Engineer: Two sequences come first: the target, a SPOR domain-containing protein from Ruegeria, and the antibody Fv we start from, with each chain numbered straight through from its first residue.
Target: MAETTATAAETTATSNSLSKPFVQVGTFGVEANAKSAAEKIRRNGMDAQVRELKTDDDTVWRVVVGPADSKAQRKAILSDVKDLGFTDAFTASN
Starting antibody, heavy and light chains: VH: QVQLVQSGAEVKKPGASVKVSCKASGYTFTKYTMHWVRQAPGQGLEYMGWIDPEDGRTNYAQKFQGRVTMTRDTSISTVYMEVRRLRSDDTAVYYCATSVENLDVWGQGTLVTVSS VL: DIVMTQSPSSLSASVGDRVTITCRASQNIIFQLHWYQHEPGKAPKLLIYAANTLQGGVTSRFSGSGSGTDFTLTISTLQPEDFATYYCLQSDKNPHTFGGGTKVDIK

This is the structural model for those sequences.
């Protein structure tokens, strides 16, 4: 019997580890708007997730894309998201 | 505290250029898009475009394409907006603005007067 | 470019009135519509984003509704500080575009 230990990212050209591998598209006070934003992004070929975030006063919904595998992919995602009208999108750690 | 401070008022002749600065403080400058908006006397707000300070990528409204250049200097957390070949109808108050995670932040405005 | 048509272009109202301002987009912009307040000599102020979400720090007297092409800003009980010009902004397409504004004056 053989056990194989996977070595992450050893063959990656740059060997960079992204501290902010996600693109946060926006934060929405209405869940339906977050779902509509995610749907718009998905129709444009990106994998969007809607994440609920409870705060002391409110519930908000974050829309995020990722994680990106490289700085180049992250930049392309951010550019595409801004072109869809989500110009206040930014890179995020989670 | 998050703040955007713009350069002072300018008086220019038609055909000249103007470069307005917008200095950011109190947040991570490269993380958030900077927008430019203007208002001519007696007119409504007009969207000009945006710049991503991380890499300098821009998007301009069609009306300004070819006459406007937005740049940034990350070492001093400053965005610049330049309008070339000024006309009298470029007389306006010019604003920079950003959204820092739901915080709406605007510069104080810069009056540019173009007169012959 | 997407044309945003605001109605009315101006109105006169008294303190305590309910005020309704509308914005119509030339094409479907889903929910990507924002409302700003602008007083002369001050920077514009975001009130409502994404059609119906109240900006933090903004009084709940302001509310927004609508989707698609027809949007409404409502001020439930007008106060002296609400006499200003109001603008809608769409962000569904670049370039973003403002409506023509609605000036709310003292009657």
């Amino acid at each position: 019997m053989a056990e194989t230990t996977a070595t992450a990212a050893e063959t990656t050209a740059t060997s960079n580890s992204l501290s902010k591998p996600f693109v946060q598209v926006g934060t929405f006070g209405v869940e339906a708007n977050a779902k509509s934003a995610a749907e718009k992004i998905r129709r444009n070929g990106m994998d969007a997730q809607v994440r609920e975030l409870k705060t002391d006063d409110d519930t908000v919904w974050r829309v995020v894309v990722g994680p990106a595998d490289s700085k180049a992919q992250r930049k392309a995602i951010l550019s595409d998201v801004k072109d869809l009208g989500f110009t206040d999108a930014f890179t995020a750690s989670n | 505290q998050v703040q955007l401070v713009q350069s002072g008022a300018e008086v220019k002749k038609p055909g000249a250029s103007v470069k307005v600065s917008c200095k950011a403080s109190g947040y991570t400058f490269t993380k958030y898009t900077m927008h430019w908006v203007r208002q001519a006397p007696g007119q409504g707000l007009e969207y000009m475009g945006w710049i991503d300070p991380e890499d300098g990528r821009t998007n301009y409204a069609q009306k300004f394409q070819g006459r406007v250049t937005m740049t940034r200097d990350t070492s001093i957390s400053t965005v610049y907006m330049e309008v070339r070949r000024l006309r009298s109808d470029d007389t306006a108050v010019y604003y920079c603005a950003t959204s820092v995670e739901n915080l709406d932040v605007w510069g104080q405005g810069t009056l540019v007067t173009v007169s012959s | 470019d997407i044309v945003m048509t605001q109605s009315p272009s101006s109105l006169s109202a008294s303190v305590g009135d309910r005020v309704t301002i509308t914005c119509r987009a030339s094409q479907n912009i889903i929910f990507q519509l924002h409302w700003y307040q602008h007083e002369p000599g001050k920077a514009p102020k975001l009130l409502i984003y994404a059609a119906n979400t109240l900006q933090g720090g903004v009084t709940s007297r302001f509310s927004g509704s609508g989707s698609g092409t027809d949007f409404t800003l409502t001020i439930s009980t007008l106060q002296p500080e609400d006499f200003a010009t109001y603008y809608c902004l769409q962000s569904d397409k670049n370039p973003h575009t403002f409506g023509g504004g609605t000036k709310v004056d003292i009657k």
Where on the target does this antibody sit?

Analyst: On a face rich in lysine. The heavy chain covers target residues Lys75, Ser79 and Lys82 on a helix, plus the stretch from Thr87 to Phe90. The light chain covers Phe28, Asn33, Ser36 and Lys40, and reaches Phe86 and Thr87. Everything said here about structure or binding is computed, not measured, so whether any of these antibodies really binds is unknown.

Engineer: Take light Asp92Arg. Asp92 forms a salt bridge with target Lys40, and its backbone hydrogen-bonds to the same lysine. In a hypothetical where the parent sequence acquires this substitution, which direction would binding move?

Analyst: Downward, most likely, and by a large margin in the predictions. The parent sequence stays as it is. The model finds no placement of the variant it trusts, so there are no new contacts to read. A likely reason is charge: arginine puts a positive group where the target already has one.

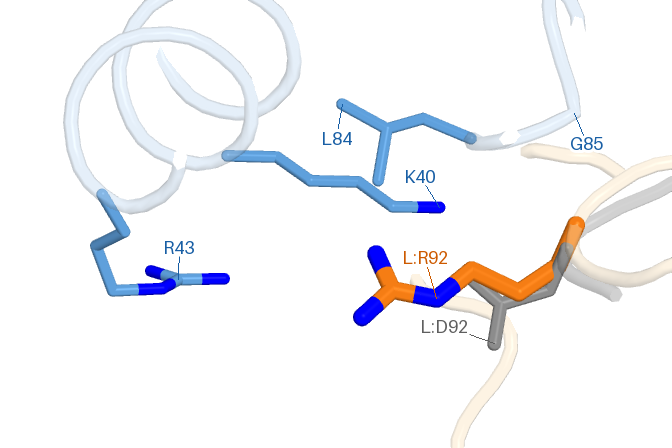
Light Asp92Arg laid onto the earlier design's pose, with the old side chain in gray, the new one in orange and target residues, including Lys40 and Arg43, in blue. Throughout, dashed lines are the polar contacts of just the one model drawn; only those that persist from model to model count as bonds in the text.

Engineer: Next is heavy Thr33Glu. Thr33 hydrogen-bonds to target Lys82 and to the backbone of target Thr87. Is the substitution an upgrade over the parent sequence for binding?

Analyst: No, it's a predicted downgrade, and a large one, so Thr33 stays. Again the model settles on no reliable pose. Glutamate's negative charge ought to suit Lys82, so charge alone doesn't account for the result. Its greater size may be the problem in a spot that holds a small threonine.

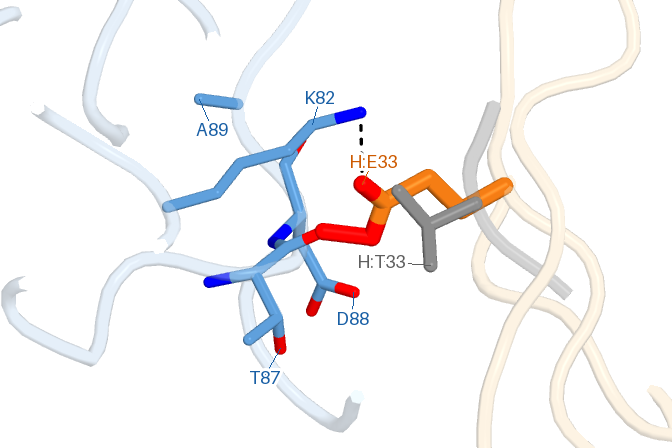
Heavy Thr33Glu, shown with target residues Lys82, Thr87, Asp88 and Ala89.

Engineer: Heavy Asp52 makes a salt bridge with target Lys82. Can the Asp52Arg variant out-bind the parent sequence?

Analyst: No, it is predicted to fall far short, and the parent sequence is unchanged. The variant gets no dependable pose, so its contacts can't be described. The probable cause is that an attraction to Lys82 becomes a repulsion.

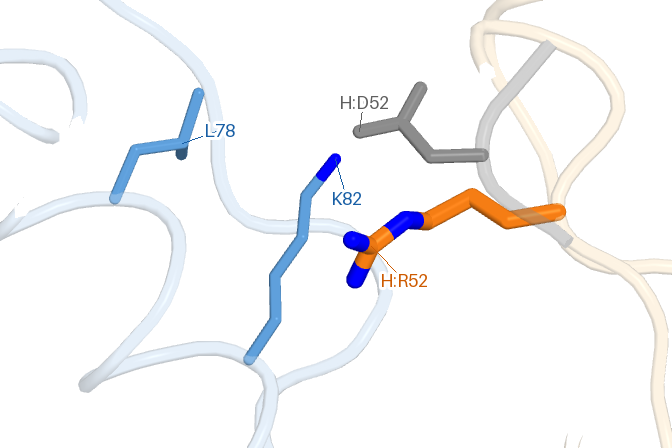
Heavy Asp52Arg, shown with target residues Leu78 and Lys82.

Engineer: Now heavy Asp104Met. Asp104 has no steady contact with the target. If the parent sequence acquires methionine there, which way would binding move?

Analyst: Upward, most likely; the variant is predicted to be better and becomes the new parent sequence. Met104 doesn't touch the target steadily either. The one change at the interface is that heavy Thr33 now also packs against target Thr87. That is too little to explain the gain, so the cause stays open.

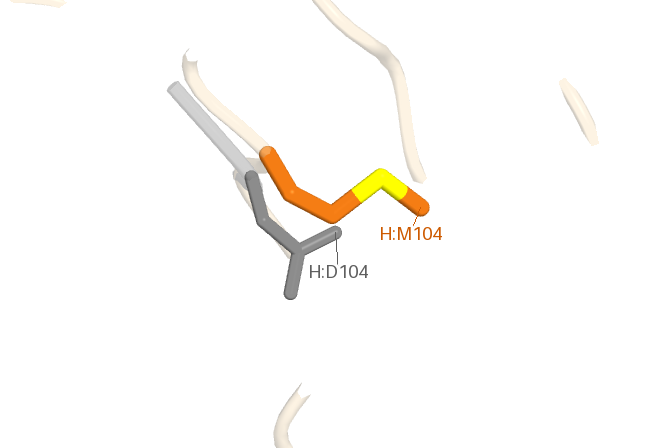
Heavy Asp104Met, with no target residue close enough to be drawn.

Engineer: Heavy Ser99 packs against target Asp88. Is Ser99Gly an upgrade over the parent sequence?

Analyst: No, a clear downgrade: predicted binding is far worse, and Ser99 is kept. Gly99 only grazes Asp88, and the losses spread. Heavy His35 gives up its hydrogen bond to Asp88 and packs on Thr87 instead, heavy Trp50 no longer packs on Lys82, and heavy Asp55 loses its salt bridge with Lys75. Glycine has no side chain to fill the space, which may be what unsettles its neighbours.

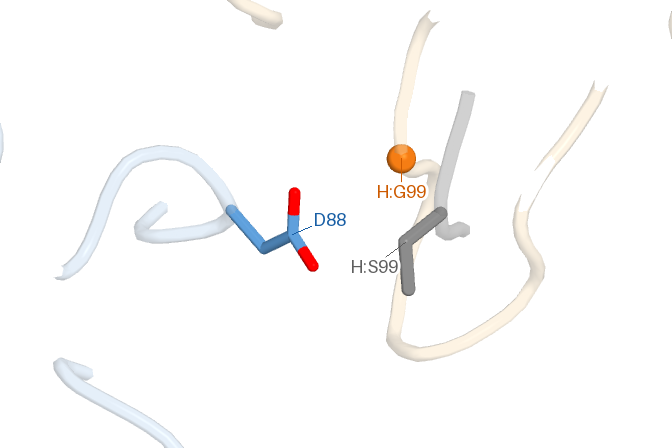
Heavy Ser99Gly, shown with target residue Asp88.

Engineer: Heavy Asn102 makes only slight contact with target Thr27. Can an Asn102Asp variant out-bind the parent sequence?

Analyst: No, it is predicted to tie, and it isn't carried forward. Asp102 does hydrogen-bond to Thr27. Heavy Asp52 and Glu54 pick up salt bridges with Lys75, and light Thr53 hydrogen-bonds to the backbone of Gly29. Against that, heavy Lys31 stops packing on Phe90. Extra contacts in a model don't guarantee a better prediction, and these don't show why the result is level.

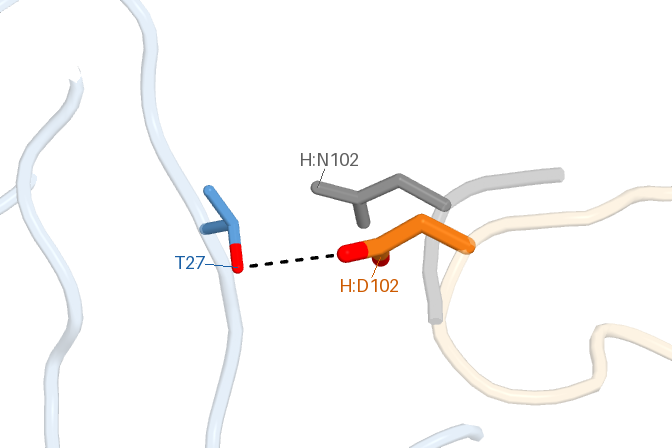
Heavy Asn102Asp, shown with target residue Thr27.

Engineer: Heavy Glu101 packs against target Phe90. Suppose the parent sequence acquires Glu101Ile: which direction would binding move?

Analyst: Downward, most likely, and the predicted drop is large. Glu101 stays. With no trustworthy pose for the variant, the contacts can't say why. Isoleucine is greasy enough to pack on a phenylalanine, so the result suggests that hydrophobic character alone isn't what this position needs.

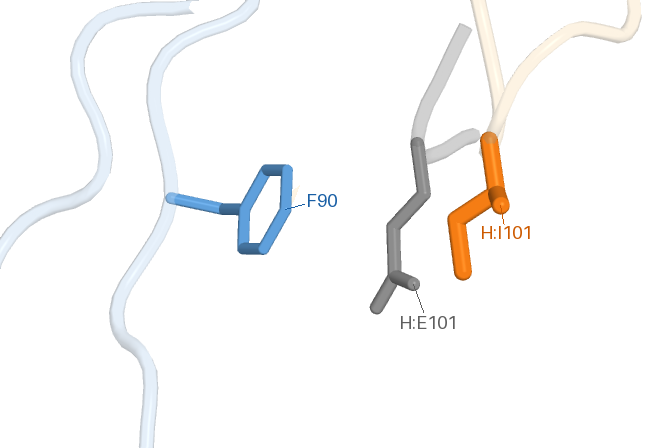
Heavy Glu101Ile, shown with target residue Phe90.

Engineer: This step has two substitutions, heavy Asp52Tyr and light Phe31Tyr. Asp52 has its salt bridge with Lys82, and light Phe31 packs on target Asn33 and Ser36. Is the pair an upgrade?

Analyst: No, it's a predicted downgrade, and neither substitution is kept. Heavy Tyr52 packs on Leu78 and Lys82, while light Tyr31 covers the same two residues as before. Heavy Asp55 also loses its salt bridge with Lys75. The missing negative charge at heavy 52 is a plausible reason, though the pair can't be separated here.

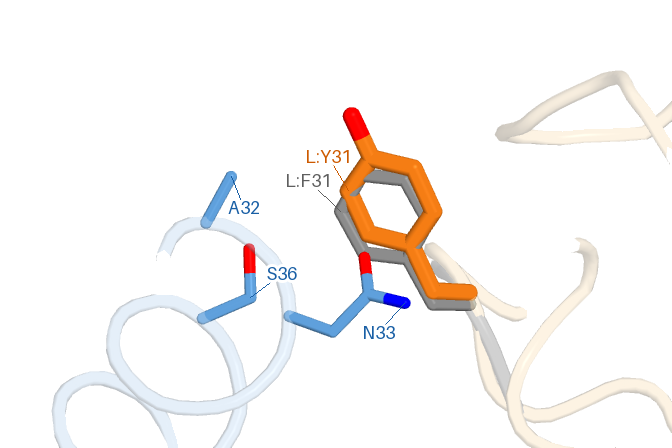
Light Phe31Tyr, shown with target residues Ala32, Asn33 and Ser36.

Engineer: Another pair: heavy Arg57Lys and heavy Asn102Gly. Arg57 hydrogen-bonds to target Ser79 and forms a salt bridge with target Asp83, while Asn102 still only grazes Thr27. Can this variant out-bind the parent sequence?

Analyst: Yes, it is predicted to, and both substitutions enter the parent sequence. Lys57 keeps both of arginine's contacts and adds a hydrogen bond to the backbone of Ser79. Gly102 has no steady contact. Heavy Asp52 and Glu54 gain salt bridges with Lys75, but the same two appeared with Asp102, which only tied. Retaining a positive charge near Asp83 probably helps, but which substitution earns the gain is unresolved.

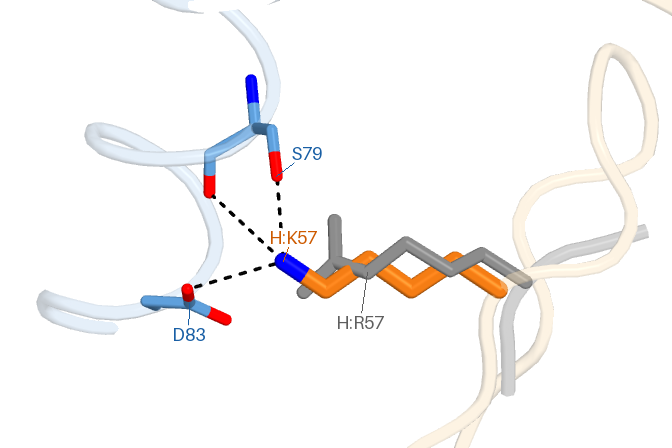
Heavy Arg57Lys, shown with target residues Ser79 and Asp83.

Engineer: Heavy Leu103 has no steady contact with the target. If the parent sequence acquires Leu103Phe, where does binding go?

Analyst: Downward, most likely; the prediction is worse, and Leu103 remains. Phe103 makes no steady contact either, and nothing else at the interface changes noticeably. The contacts leave this one unexplained.

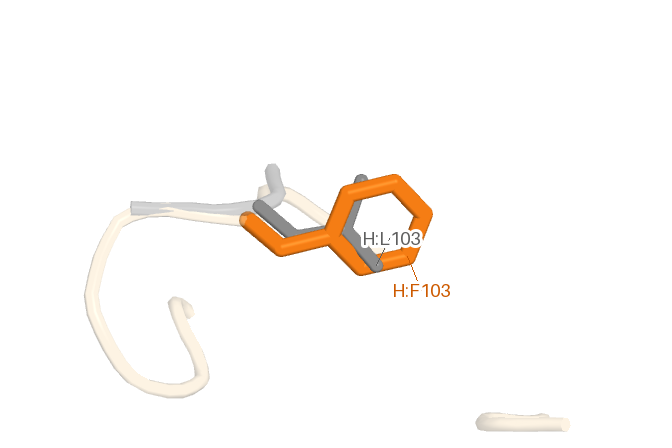
Heavy Leu103Phe, with no target residue close enough to be drawn.

Engineer: Heavy Lys31 packs on target Phe90 but lies close to target Lys20, which carries the same charge. Is Lys31Asp an upgrade over the parent sequence?

Analyst: Yes, it's a predicted upgrade, and Asp31 joins the parent sequence. The new side chain makes only light contact with Lys20, Ala89 and Phe90, so the packing on Phe90 is weaker. Relief from the repulsion between two lysines is the likely benefit.

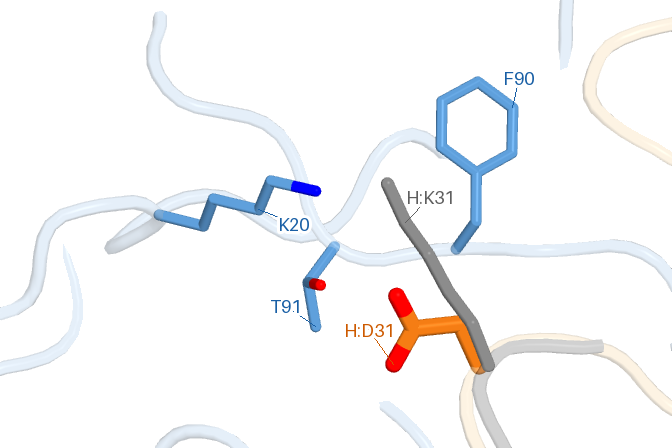
Heavy Lys31Asp, shown with target residues Lys20, Phe90 and Thr91.

Engineer: Now heavy Asp52Ser together with light Thr53Ala. Asp52 currently bridges to both Lys75 and Lys82, and light Thr53 brushes Gly29 and Val30. Can the variant out-bind the parent sequence?

Analyst: No, it is predicted to fall short, and both residues stay. Heavy Ser52 keeps only a hydrogen bond to Lys82, and light Ala53 just brushes Gly29. Heavy Glu54 and Asp55 lose their salt bridges with Lys75, and light Asn52 loses its hydrogen bond to Asn33. Serine's lack of charge probably matters beside two lysines, but alanine's share is unknown.

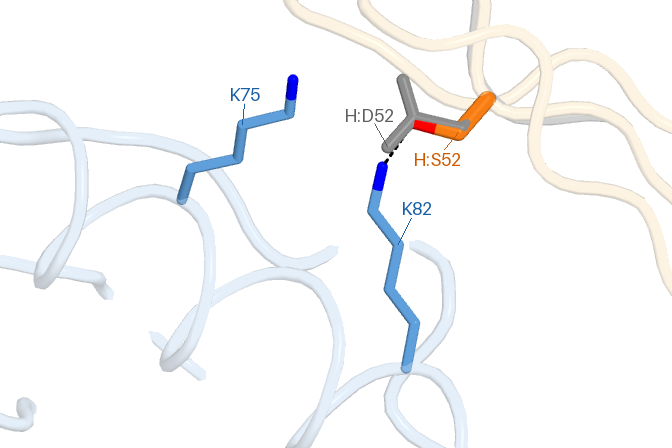
Heavy Asp52Ser, shown with target residues Lys75 and Lys82.

Engineer: Next, heavy Lys57Asp with light His96Arg. Lys57 contacts Ser79 and Asp83, while light His96 packs on Thr87 and hydrogen-bonds to the backbone of Gly85. Which direction would binding move?

Analyst: Probably nowhere; the prediction stays about flat, and the parent sequence is retained. Heavy Asp57 has no steady contact. Light Arg96 hydrogen-bonds to Thr87 and forms a salt bridge with Asp88, but light Gln32 lets go of Lys40 and Phe86. One reading is a trade, with a salt bridge lost at Asp83 and another gained at Asp88.

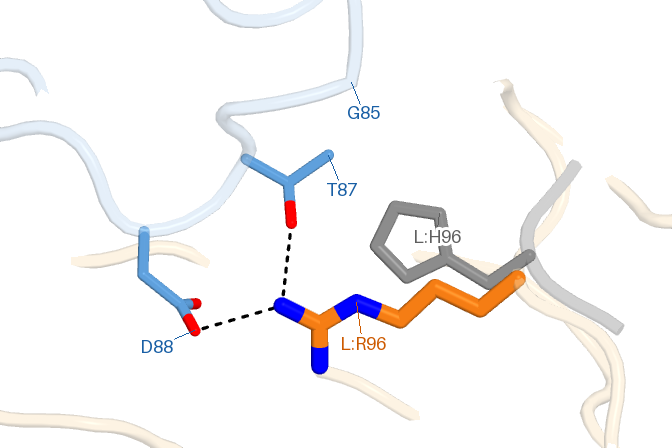
Light His96Arg, shown with target residues Gly85, Thr87 and Asp88.

Engineer: Heavy Asp31Ile and light Phe31Leu come together. Heavy Asp31 only skims Lys20, Ala89 and Phe90; light Phe31 packs on Asn33 and Ser36. Is this an upgrade?

Analyst: No, it's a downgrade, with predicted binding far worse. Neither is carried forward. Heavy Ile31 does pack on Phe90, but light Leu31 reaches only Asn33. Heavy Glu54 stops packing on Lys75, and light Asn94 loses its hydrogen bond to the backbone of Asp83. Leucine is smaller than phenylalanine and not aromatic, which may contribute, but the blame can't be divided.

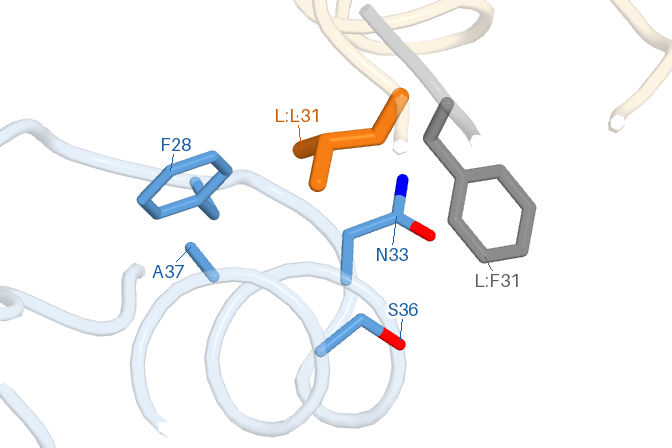
Light Phe31Leu, shown with target residues Phe28, Asn33, Ser36 and Ala37.

Engineer: Light Asn94 hydrogen-bonds to the backbone of target Lys82 and Asp83. Can an Asn94Asp variant out-bind the parent sequence?

Analyst: No, it is predicted to fall short, so Asn94 stays. Asp94 barely reaches Asp83. Light Tyr49 and Ala50 gain contacts with Thr27 and Phe28, but light Asp92 loses its backbone hydrogen bond to Lys40, and light His96 loses its own to the backbone of Gly85. A negative charge beside Asp83 is a likely drawback.

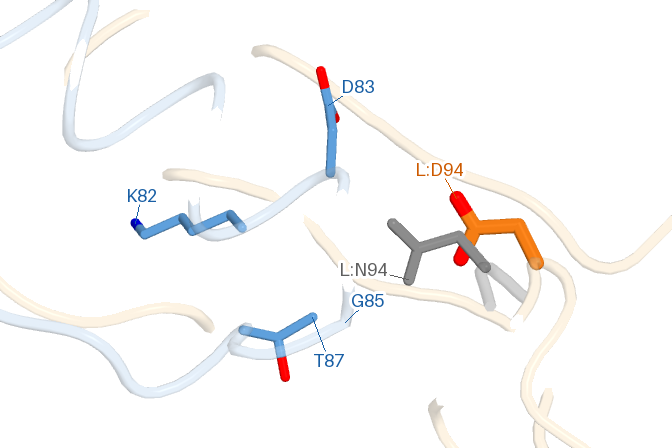
Light Asn94Asp, shown with target residues Lys82, Asp83, Gly85 and Thr87.

Engineer: Then light Ile30Phe with light Asp92Lys. Ile30 slightly touches Lys40, and Asp92 holds that lysine by salt bridge and backbone hydrogen bond. Which way would binding move?

Analyst: Downward, most likely, and far down in the predictions. The parent sequence stands. Phe30 has no steady contact. Lys92 keeps the backbone hydrogen bond but loses the salt bridge, and like charges now meet at Lys40. That fits the earlier arginine result at position 92, although the part played by Phe30 is unclear.

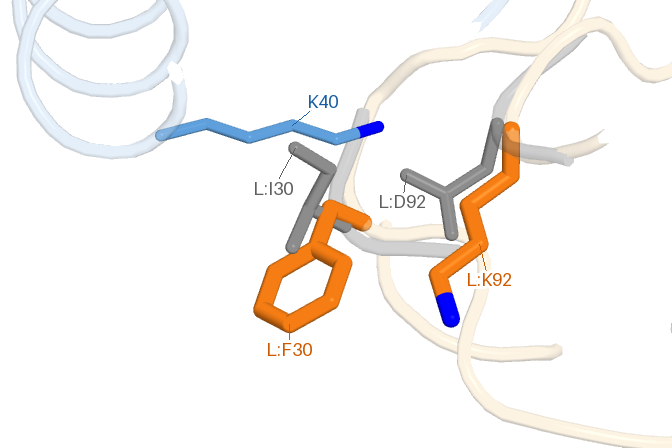
Light Ile30Phe and Asp92Lys, shown with target residue Lys40.

Engineer: Which sequence stands as the overall best?

Analyst: The parent sequence as it now is, carrying heavy Lys31Asp, Arg57Lys, Asn102Gly and Asp104Met. It is predicted to be far better than the starting antibody, with a confidently modelled interface.
Final antibody, heavy and light chains: VH: QVQLVQSGAEVKKPGASVKVSCKASGYTFTDYTMHWVRQAPGQGLEYMGWIDPEDGKTNYAQKFQGRVTMTRDTSISTVYMEVRRLRSDDTAVYYCATSVEGLMVWGQGTLVTVSS VL: DIVMTQSPSSLSASVGDRVTITCRASQNIIFQLHWYQHEPGKAPKLLIYAANTLQGGVTSRFSGSGSGTDFTLTISTLQPEDFATYYCLQSDKNPHTFGGGTKVDIK

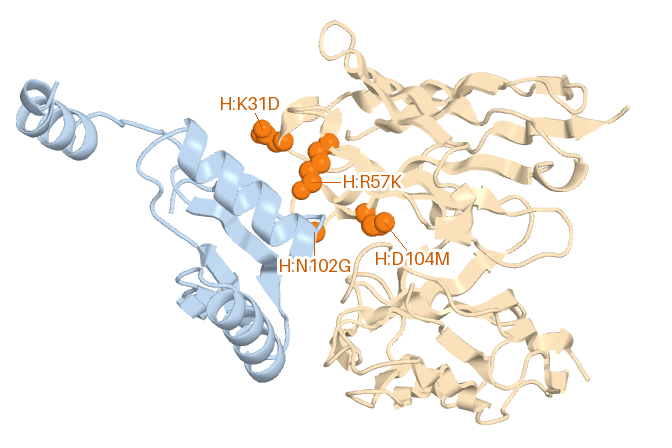
The whole final complex, with the target in pale blue, the antibody in pale orange and the side chains that differ from the start as orange spheres.

Engineer: So what does this target want from a binder?

Analyst: Above all, the predictions favor negative charge facing its lysines. Heavy Asp52 serves Lys75 and Lys82, and every replacement tried there does worse, though only arginine was tested alone. Heavy Glu54 and Asp55 also pair with Lys75 but were never substituted. Light Asp92 answers Lys40, where positive side chains should be avoided. At heavy 31, aspartate is favored over lysine near Lys20.

Near the target's own acid, Asp83, the preference reverses. Light 94 favors neutral asparagine over aspartate. Lysine at heavy 57 suits Asp83, yet aspartate there, paired with light Arg96, comes out level, so that position looks less strict.

The centre favors a close fit: a small polar threonine at heavy 33, and serine rather than glycine at heavy 99. Heavy 101 favors glutamate over isoleucine beside Phe90. An aromatic residue at light 31 looks sensible against Asn33 and Ser36, but its replacements were only tried in pairs.

Finally, don't ignore residues that miss the target. Heavy 103 favors leucine over phenylalanine, and heavy 104 favors methionine over aspartate, for reasons the contacts don't reveal.